Designing a minibinder for a Pseudomonas type III secretion protein

How do we cover an oily patch of protein while accommodating the polar groups around it? Our target, a type III secretion protein from Pseudomonas, offers helices bearing leucine, methionine, isoleucine and tryptophan alongside arginine, glutamate and histidine. Nothing here has been assayed: the structures and all effects on binding are a model's predictions.

Here is the target: MEYSLNNLMARLGLLGVEHHHHDEAMAIARWLARQPQTMEAACAIRIAGLMGAGRCEEALAEGNQAPWPSLGPWLALCERQLGYMAALERRLECMVQSEDCDLIRFAEGMRAQVVA

And here is the 94-residue starting binder: MSKEEIAEEIIKEIEKLVEKLKKKYGGKSPAVSYAVLFLAALKSLDPEAKVELGKLALEMLRAFEELERKMSPEEAEEALELFFKSLLEIAASA

This is the structural model for those sequences.
């Protein structure tokens, strides 16, 4: 039940980023950050917002200090945007070695685009 | 079903659930006020946006009764207010 509310808030926060409603997305991220179990979602919204605003260096600085592997795809996109290809390859290798099939699939897909 | 038909069904369900919310909390609740304003804004959107935003609103309205049982009434109303205020801003700019 708590998962359902937190999931709905996280989805709305990311939708707000997509629609360029930064202030609303950050308010949602702050709400999620009040609970330890949703700090991961709050961080994801902040990183996505920074990336959407073209502030990929700041997104990487925050994300590289965070402990959540689920941020990997966001940080990989930032590294590609900035042309940090050595860092990107290290990140994609870590993701391929993970036990999360969604991370593996993302990393394999991005490697295919970079090689092609 | 067409996107227009799907959107109309979603709007009808939202209207029904918002009326229940009004009955429970009264029209002076900020959460109820934002839900009503969101519904008005939603009706003016194209079918794709109606479905996208409408489904999210519907999920929240359907889940709200359980949320009230799982957290304090104040926390539940605050969450609902934040949710619909944010959703209204997105809908108003779409």
């Amino acid at each position: 039940m708590e998962y359902s509310l937190n999931n709905l808030m996280a989805r709305l926060g990311l939708l707000g980023v997509e629609h360029h409603h930064h202030d609303e997305a950050m308010a949602i991220a702050r709400w999620l950050a009040r609970q330890p179990q949703t700090m991961e979602a709050a961080c994801a919204i902040r990183i996505a917002g920074l990336m959407g605003a073209g502030r990929c260096e700041e997104a990487l600085a925050e994300g590289n200090q965070a402990p959540w592997p689920s941020l990997g795809p966001w940080l990989a996109l930032c590294e590609r945007q900035l042309g940090y290809m050595a860092a990107l390859e290290r990140r994609l290798e870590c993701m391929v070695q993970s036990e999360d099939c969604d991370l593996i699939r993302f990393a394999e897909g991005m490697r295919a685009q970079v090689v092609a | 079903m067409s996107k227009e038909e799907i959107a109309e069904e979603i709007i009808k369900e939202i209207e029904k659930l918002v009326e229940k919310l009004k009955k429970k909390y009264g029209g002076k609740s900020p959460a109820v006020s934002y839900a009503v304003l969101f519904l008005a804004a939603l009706k003016s959107l194209d079918p794709e946006a109606k479905v996208e935003l409408g489904k999210l609103a519907l999920e929240m309205l359907r889940a709200f009764e359980e949320l009230e049982r799982k957290m304090s009434p104040e926390e539940a109303e605050e969450a609902l207010e934040l949710f619909f205020k944010s959703l209204l801003e997105i809908a108003a700019s779409a």

1. We begin with A40K and S86T, which greatly improve predicted affinity. The model cannot place the starting binder with confidence, but now Thr86, on binder helix 4, rests against target Leu12, Glu24 and Ile28. Lys40, on helix 2, makes no lasting contact. Threonine's extra methyl plausibly suits that partly oily spot, though this pair cannot apportion credit. We keep both mutations.

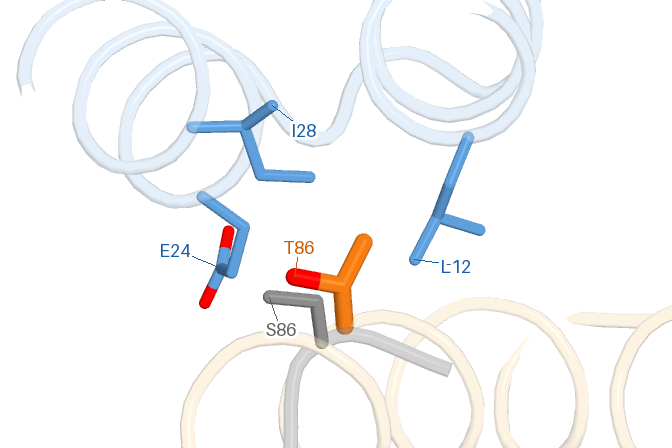
S86T with target Leu12, Glu24 and Ile28; in close-ups, old side chains are gray, new ones orange and target residues blue. The close-ups each come from a single predicted structure, whose polar contacts are dashed; the description keeps to bonds found in a majority of the models.

2. For F64L, the computed verdict is beneficial. Neither side chain at this helix 3 position steadily touches the target, so contacts do not explain the gain. Leu64 is carried forward.

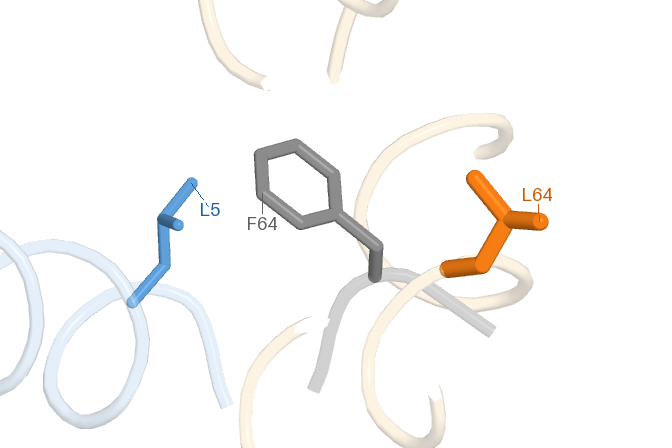
F64L with target Leu5.

3. If we make P47A and K85R, we expect binding to match the best design so far. Binder position 47 stays off the interface, while position 85 trades a light touch on target Glu24 for one on Ala27, keeping its positive charge. Neither mutation is kept.

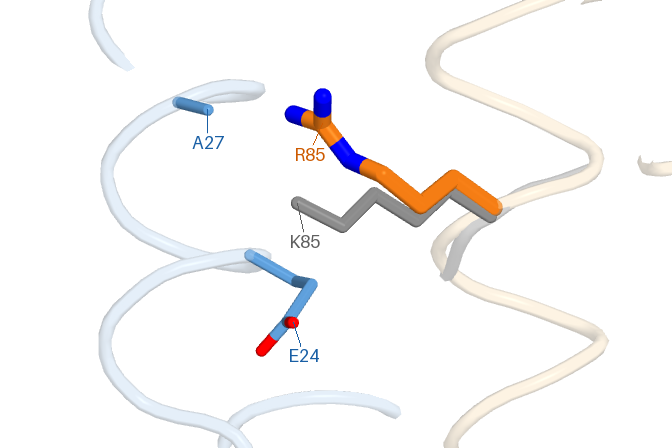
K85R with target Glu24 and Ala27.

4. The binder bearing L82E and I90L is predicted to fall far behind, and cannot be placed reliably. Its Leu82 had nestled among target Met9, Ala27, Ile28 and Trp31, and its Ile90 against Leu15, Gly16 and His19. Burying a carboxylate among nonpolar groups is probably costly, although either mutation could contribute.

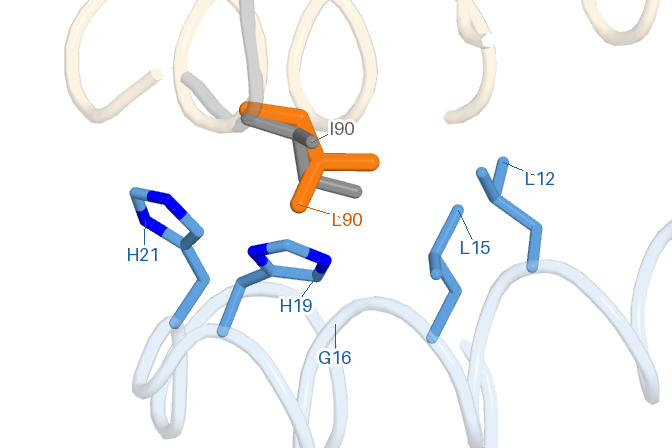
I90L with target Leu12, Leu15, Gly16, His19 and His21.

5. Next, E78L and F83R sharply weaken predicted affinity, leaving the binding geometry uncertain. Leucine cannot reproduce the salt bridge from binder Glu78 to target Arg34. Arginine brings a charge where Phe83 lay against target Leu8, Met9 and Leu12. Both look like chemical mismatches, and we cannot separate them.

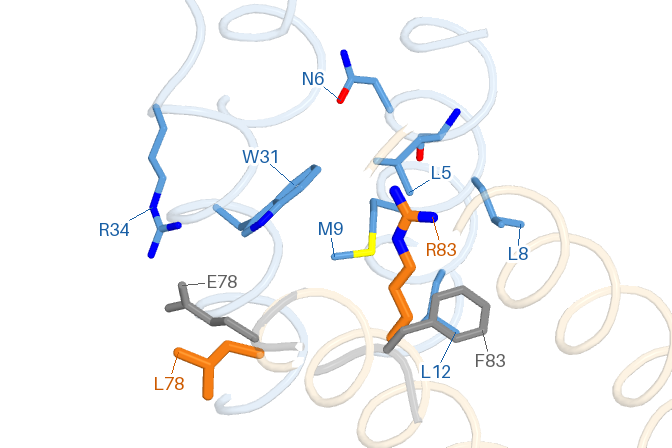
E78L and F83R, laid onto the earlier design's pose, with target Leu5, Asn6, Leu8, Met9, Leu12, Trp31 and Arg34.

6. For T86N, the modelled verdict is strongly detrimental. Asn86 meets the same target residues as threonine, Leu12, Glu24 and Ile28, and binder Leu67 even picks up target Met1. So keeping the neighbors is not enough: a polar amide presumably suits them less well than threonine's compact, methyl-bearing branch.

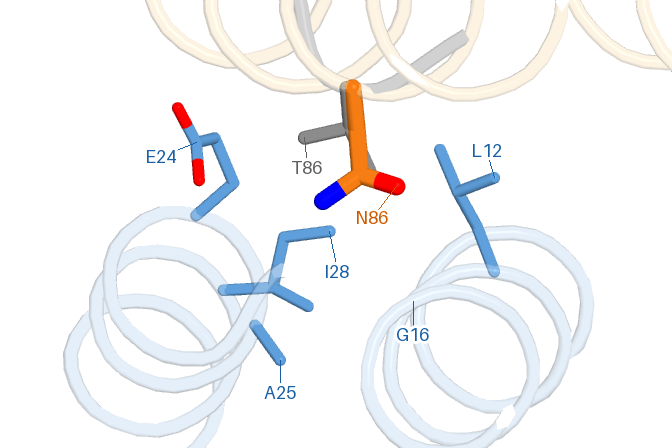
T86N with target Leu12, Gly16, Glu24, Ala25 and Ile28.

7. If we introduce L56K and L64F, the best design so far remains much the better predicted binder, and the variant has no dependable placement. Binder Leu56 had grazed target Leu8, Arg11, Leu12 and Leu15, so lysine might put a charge near both oily groups and another positive charge. But L64F also undoes an earlier gain, and the blame may be shared.

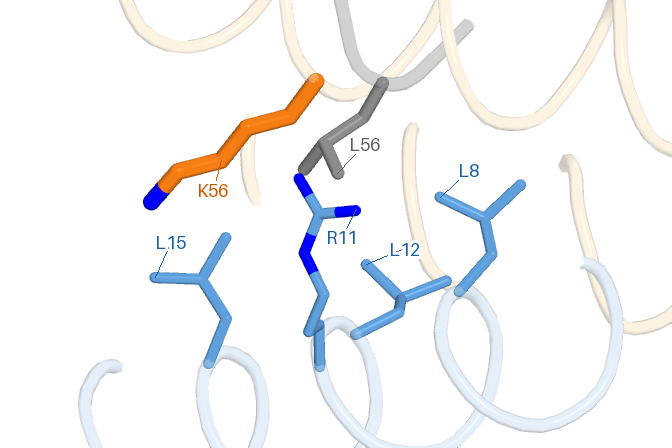
L56K, laid onto the earlier design's pose, with target Leu8, Arg11, Leu12 and Leu15.

8. The binder bearing M60W and F83L badly underperforms in the prediction, with no convincing complex. Its Met60 had covered target Leu5 and Leu8, and its Phe83 target Leu8, Met9 and Leu12. Both replacements are hydrophobic, which suggests a problem of shape: a flexible chain becomes a bulky ring system, and a ring becomes a smaller branch.

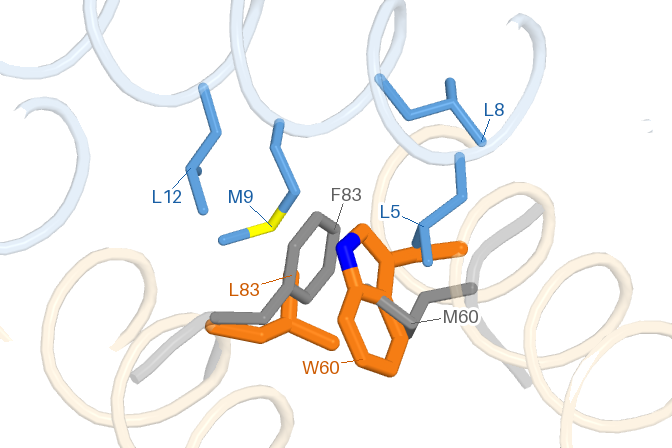
M60W and F83L with target Leu5, Leu8, Met9 and Leu12.

9. Now take I90N, which greatly weakens predicted affinity. Binder Ile90 had leaned on target Leu15, Gly16 and His19; with asparagine, the model no longer settles on an arrangement. We can infer that this spot favors hydrocarbon over an amide that needs hydrogen-bond partners.

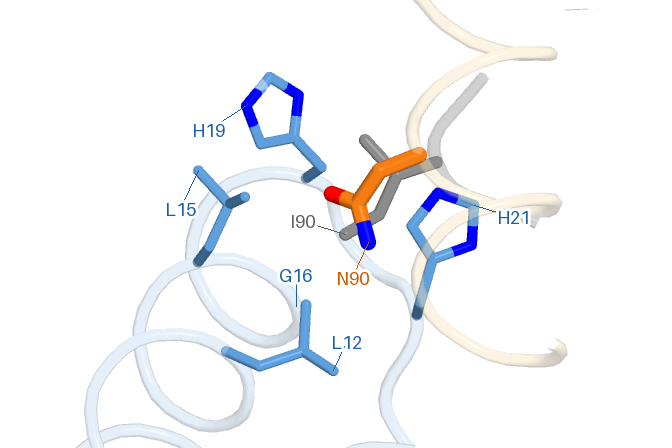
I90N with target Leu12, Leu15, Gly16, His19 and His21.

10. For P73G with T86S, the computed verdict is detrimental. Binder Ser86 retains target Leu12 and hydrogen-bonds to Glu24, but loses threonine's contact with Ile28. That fits a useful role for the methyl group. Position 73 holds no target residue either way, yet glycine could also loosen helix 4.

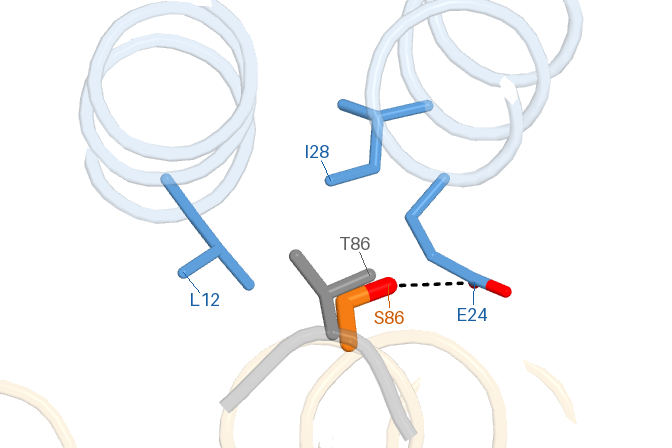
T86S with target Leu12, Glu24 and Ile28.

11. If we make L67A, predicted binding stays about level. The shorter side chain lets go of target Leu5, and binder Phe83 loses target Leu8, apparently at little cost. The best design so far keeps Leu67.

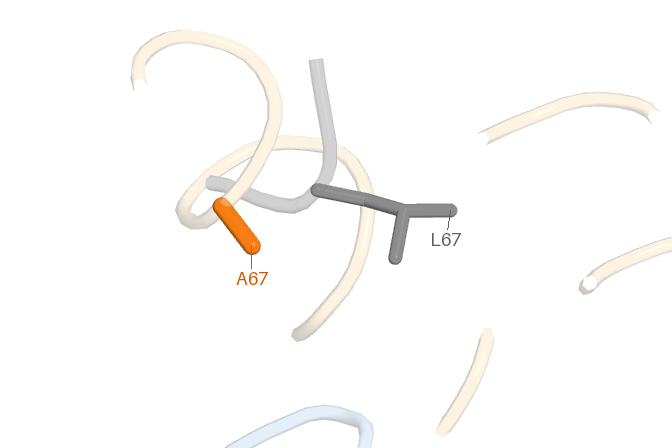
L67A, with the old binder laid onto the new pose and no target residue close enough to draw.

12. The binder bearing V32I is expected to perform like the best design so far. Neither residue at this helix 2 position engages the target, so the extra carbon seems to have little to offer. Val32 stays.

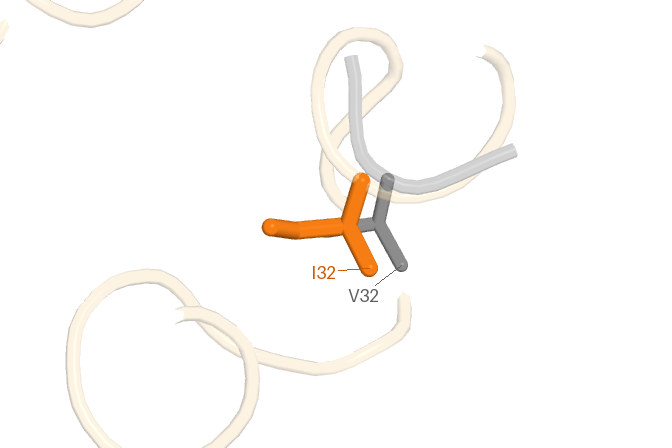
V32I, with no target residue close enough to draw.

13. Together, T86Y and I90F severely weaken predicted affinity, and the binder's position becomes uncertain. Its Thr86 had fitted against target Leu12, Glu24 and Ile28, and its Ile90 against Leu15, Gly16 and His19. Two aromatic rings, one helical turn apart, probably demand more room than this surface provides.

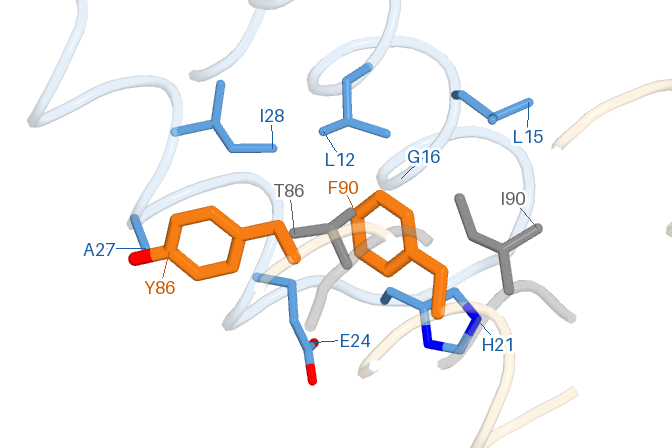
T86Y and I90F with target Leu12, Leu15, Gly16, His21, Glu24, Ala27 and Ile28.

14. For K85M, the modelled verdict is detrimental. Binder Lys85 only brushes target Glu24, and methionine makes no persistent contact. Since the earlier arginine variant held level, a positive charge near that glutamate may help even without a salt bridge.

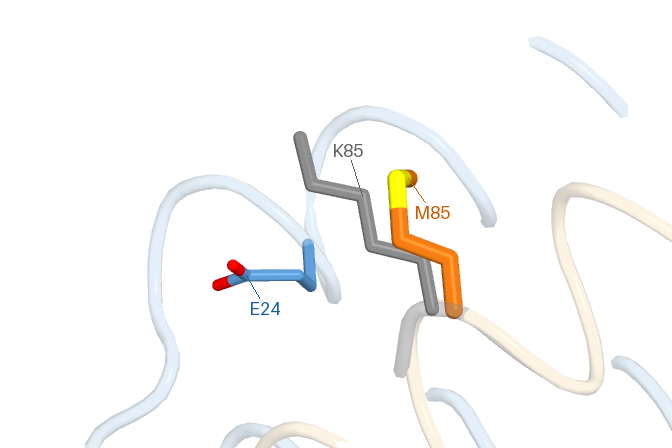
K85M with target Glu24.

15. If we make E78D and F83L, the best design so far is predicted to bind far better than the variant. Asp78 keeps the charge but loses the bridge to target Arg34, presumably for lack of reach. Leu83 merely skims target Leu12, where phenylalanine covered Leu8, Met9 and Leu12. Binder Met60 shifts from target Leu5 to Met9 and Leu12, evidently without making up the loss.

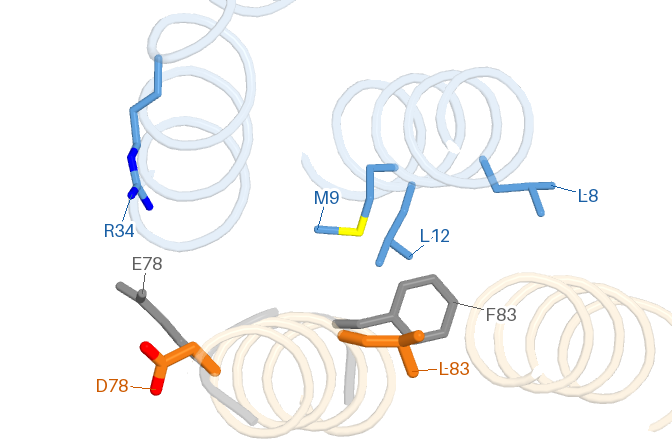
E78D and F83L with target Leu8, Met9, Leu12 and Arg34.

16. The binder bearing I90L alone is predicted to underperform. Leu90 retains target Leu15 and His19 but exchanges Gly16 for His21. These side chains are isomers, so the position of the branch appears to matter. The loss was larger alongside L82E, suggesting that the glutamate does harm of its own.

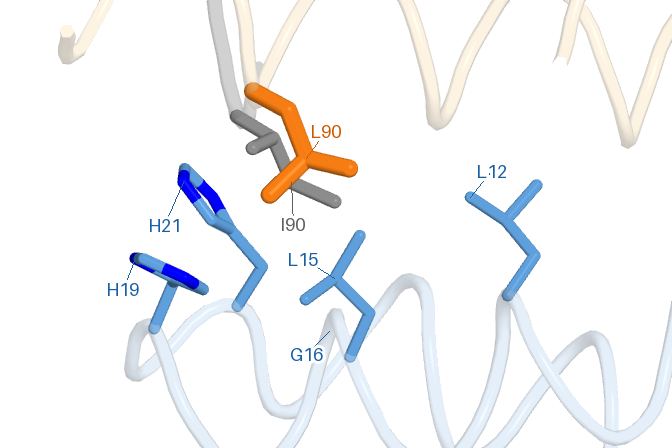
I90L with target Leu12, Leu15, Gly16, His19 and His21.

17. Now consider L64F with L67A, which improve predicted affinity. Phe64 lightly touches target Leu5, which Leu64 did not, and binder Ala67 and Ala63 both sit against that leucine. Binder Met60 moves from target Leu5 to Met9 and Leu12, while Phe83 gives up target Leu8 and Leu12. Recall that L67A alone was neutral, and that leucine beat phenylalanine at 64 while Leu67 was present. Perhaps the smaller alanine makes room for the ring. We keep both mutations.

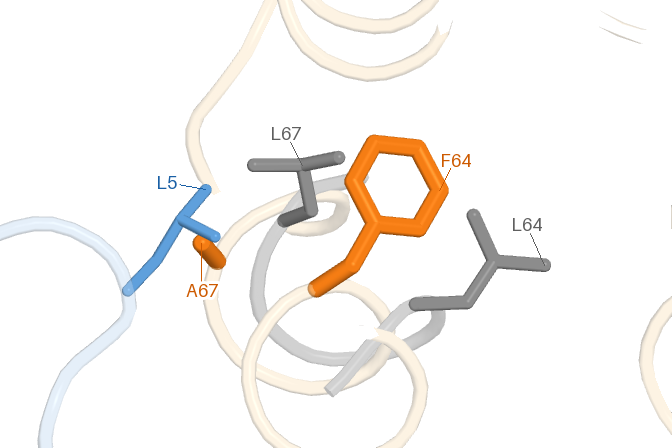
L64F and L67A with target Leu5.

18. For F38A, the computed verdict is detrimental. Neither residue on helix 2 holds the target directly, yet the interface shifts. Binder Met60 trades target Leu12 for Leu5, Phe83 does the reverse, Ala63 loses target Leu5, and Ile90 gains target Gly16. The ring may support the binding helices from within, and we retain it.

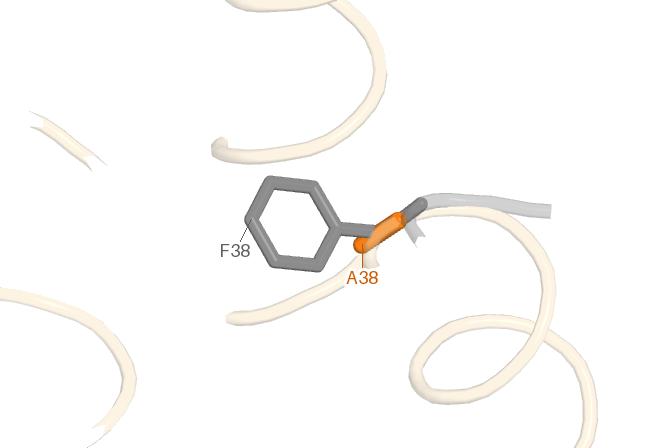
F38A, with no target residue close enough to draw.

The best design overall is variant 17, with a confidently modelled interface and far better predicted binding than the start. It carries A40K, L67A and S86T, position 64 having returned to phenylalanine.

Here is its sequence: MSKEEIAEEIIKEIEKLVEKLKKKYGGKSPAVSYAVLFLKALKSLDPEAKVELGKLALEMLRAFEEAERKMSPEEAEEALELFFKTLLEIAASA

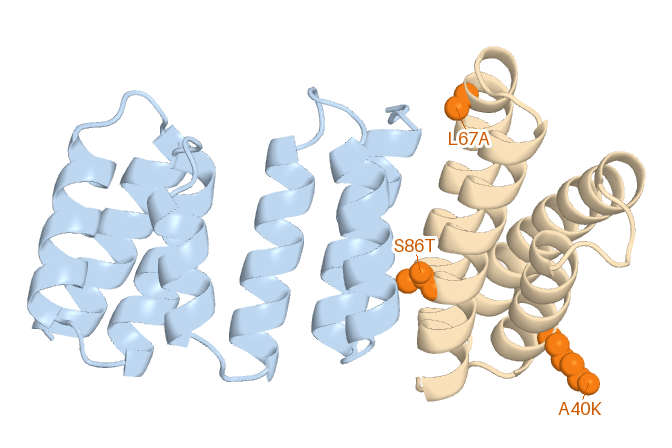
The final complex, with the target pale blue, the binder pale orange and the side chains that differ from the start as orange spheres.

So what does this target want? The predictions favor a closely fitted, largely hydrophobic face on binder helix 4: Leu82 against target Met9, Ala27, Ile28 and Trp31; aromatic Phe83 against target Leu5 and Met9; compact Thr86 against target Leu12, Glu24 and Ile28; and beta-branched Ile90 against target Leu15 and His19. Single mutations support the choices at 86 and 90, while the evidence at 82 and 83 comes from pairs. On helix 3, flexible Met60 covers target Leu8, Met9 and Leu12, and small alanines at 63 and 67 accommodate target Leu5, with Phe64 alongside.

Around that face, the favored design pairs binder Glu78 with target Arg34 and keeps a positive charge at 85. Binder Glu59 bridges to target Arg11, and Glu89 and Ser93 hydrogen-bond to target His21, though no variant tests these three. The predictions argue against charges or amides within the oily face, bulky rings at 86 and 90 together, shortening 78 and 83 together, and removing Phe38 just because it does not touch the target.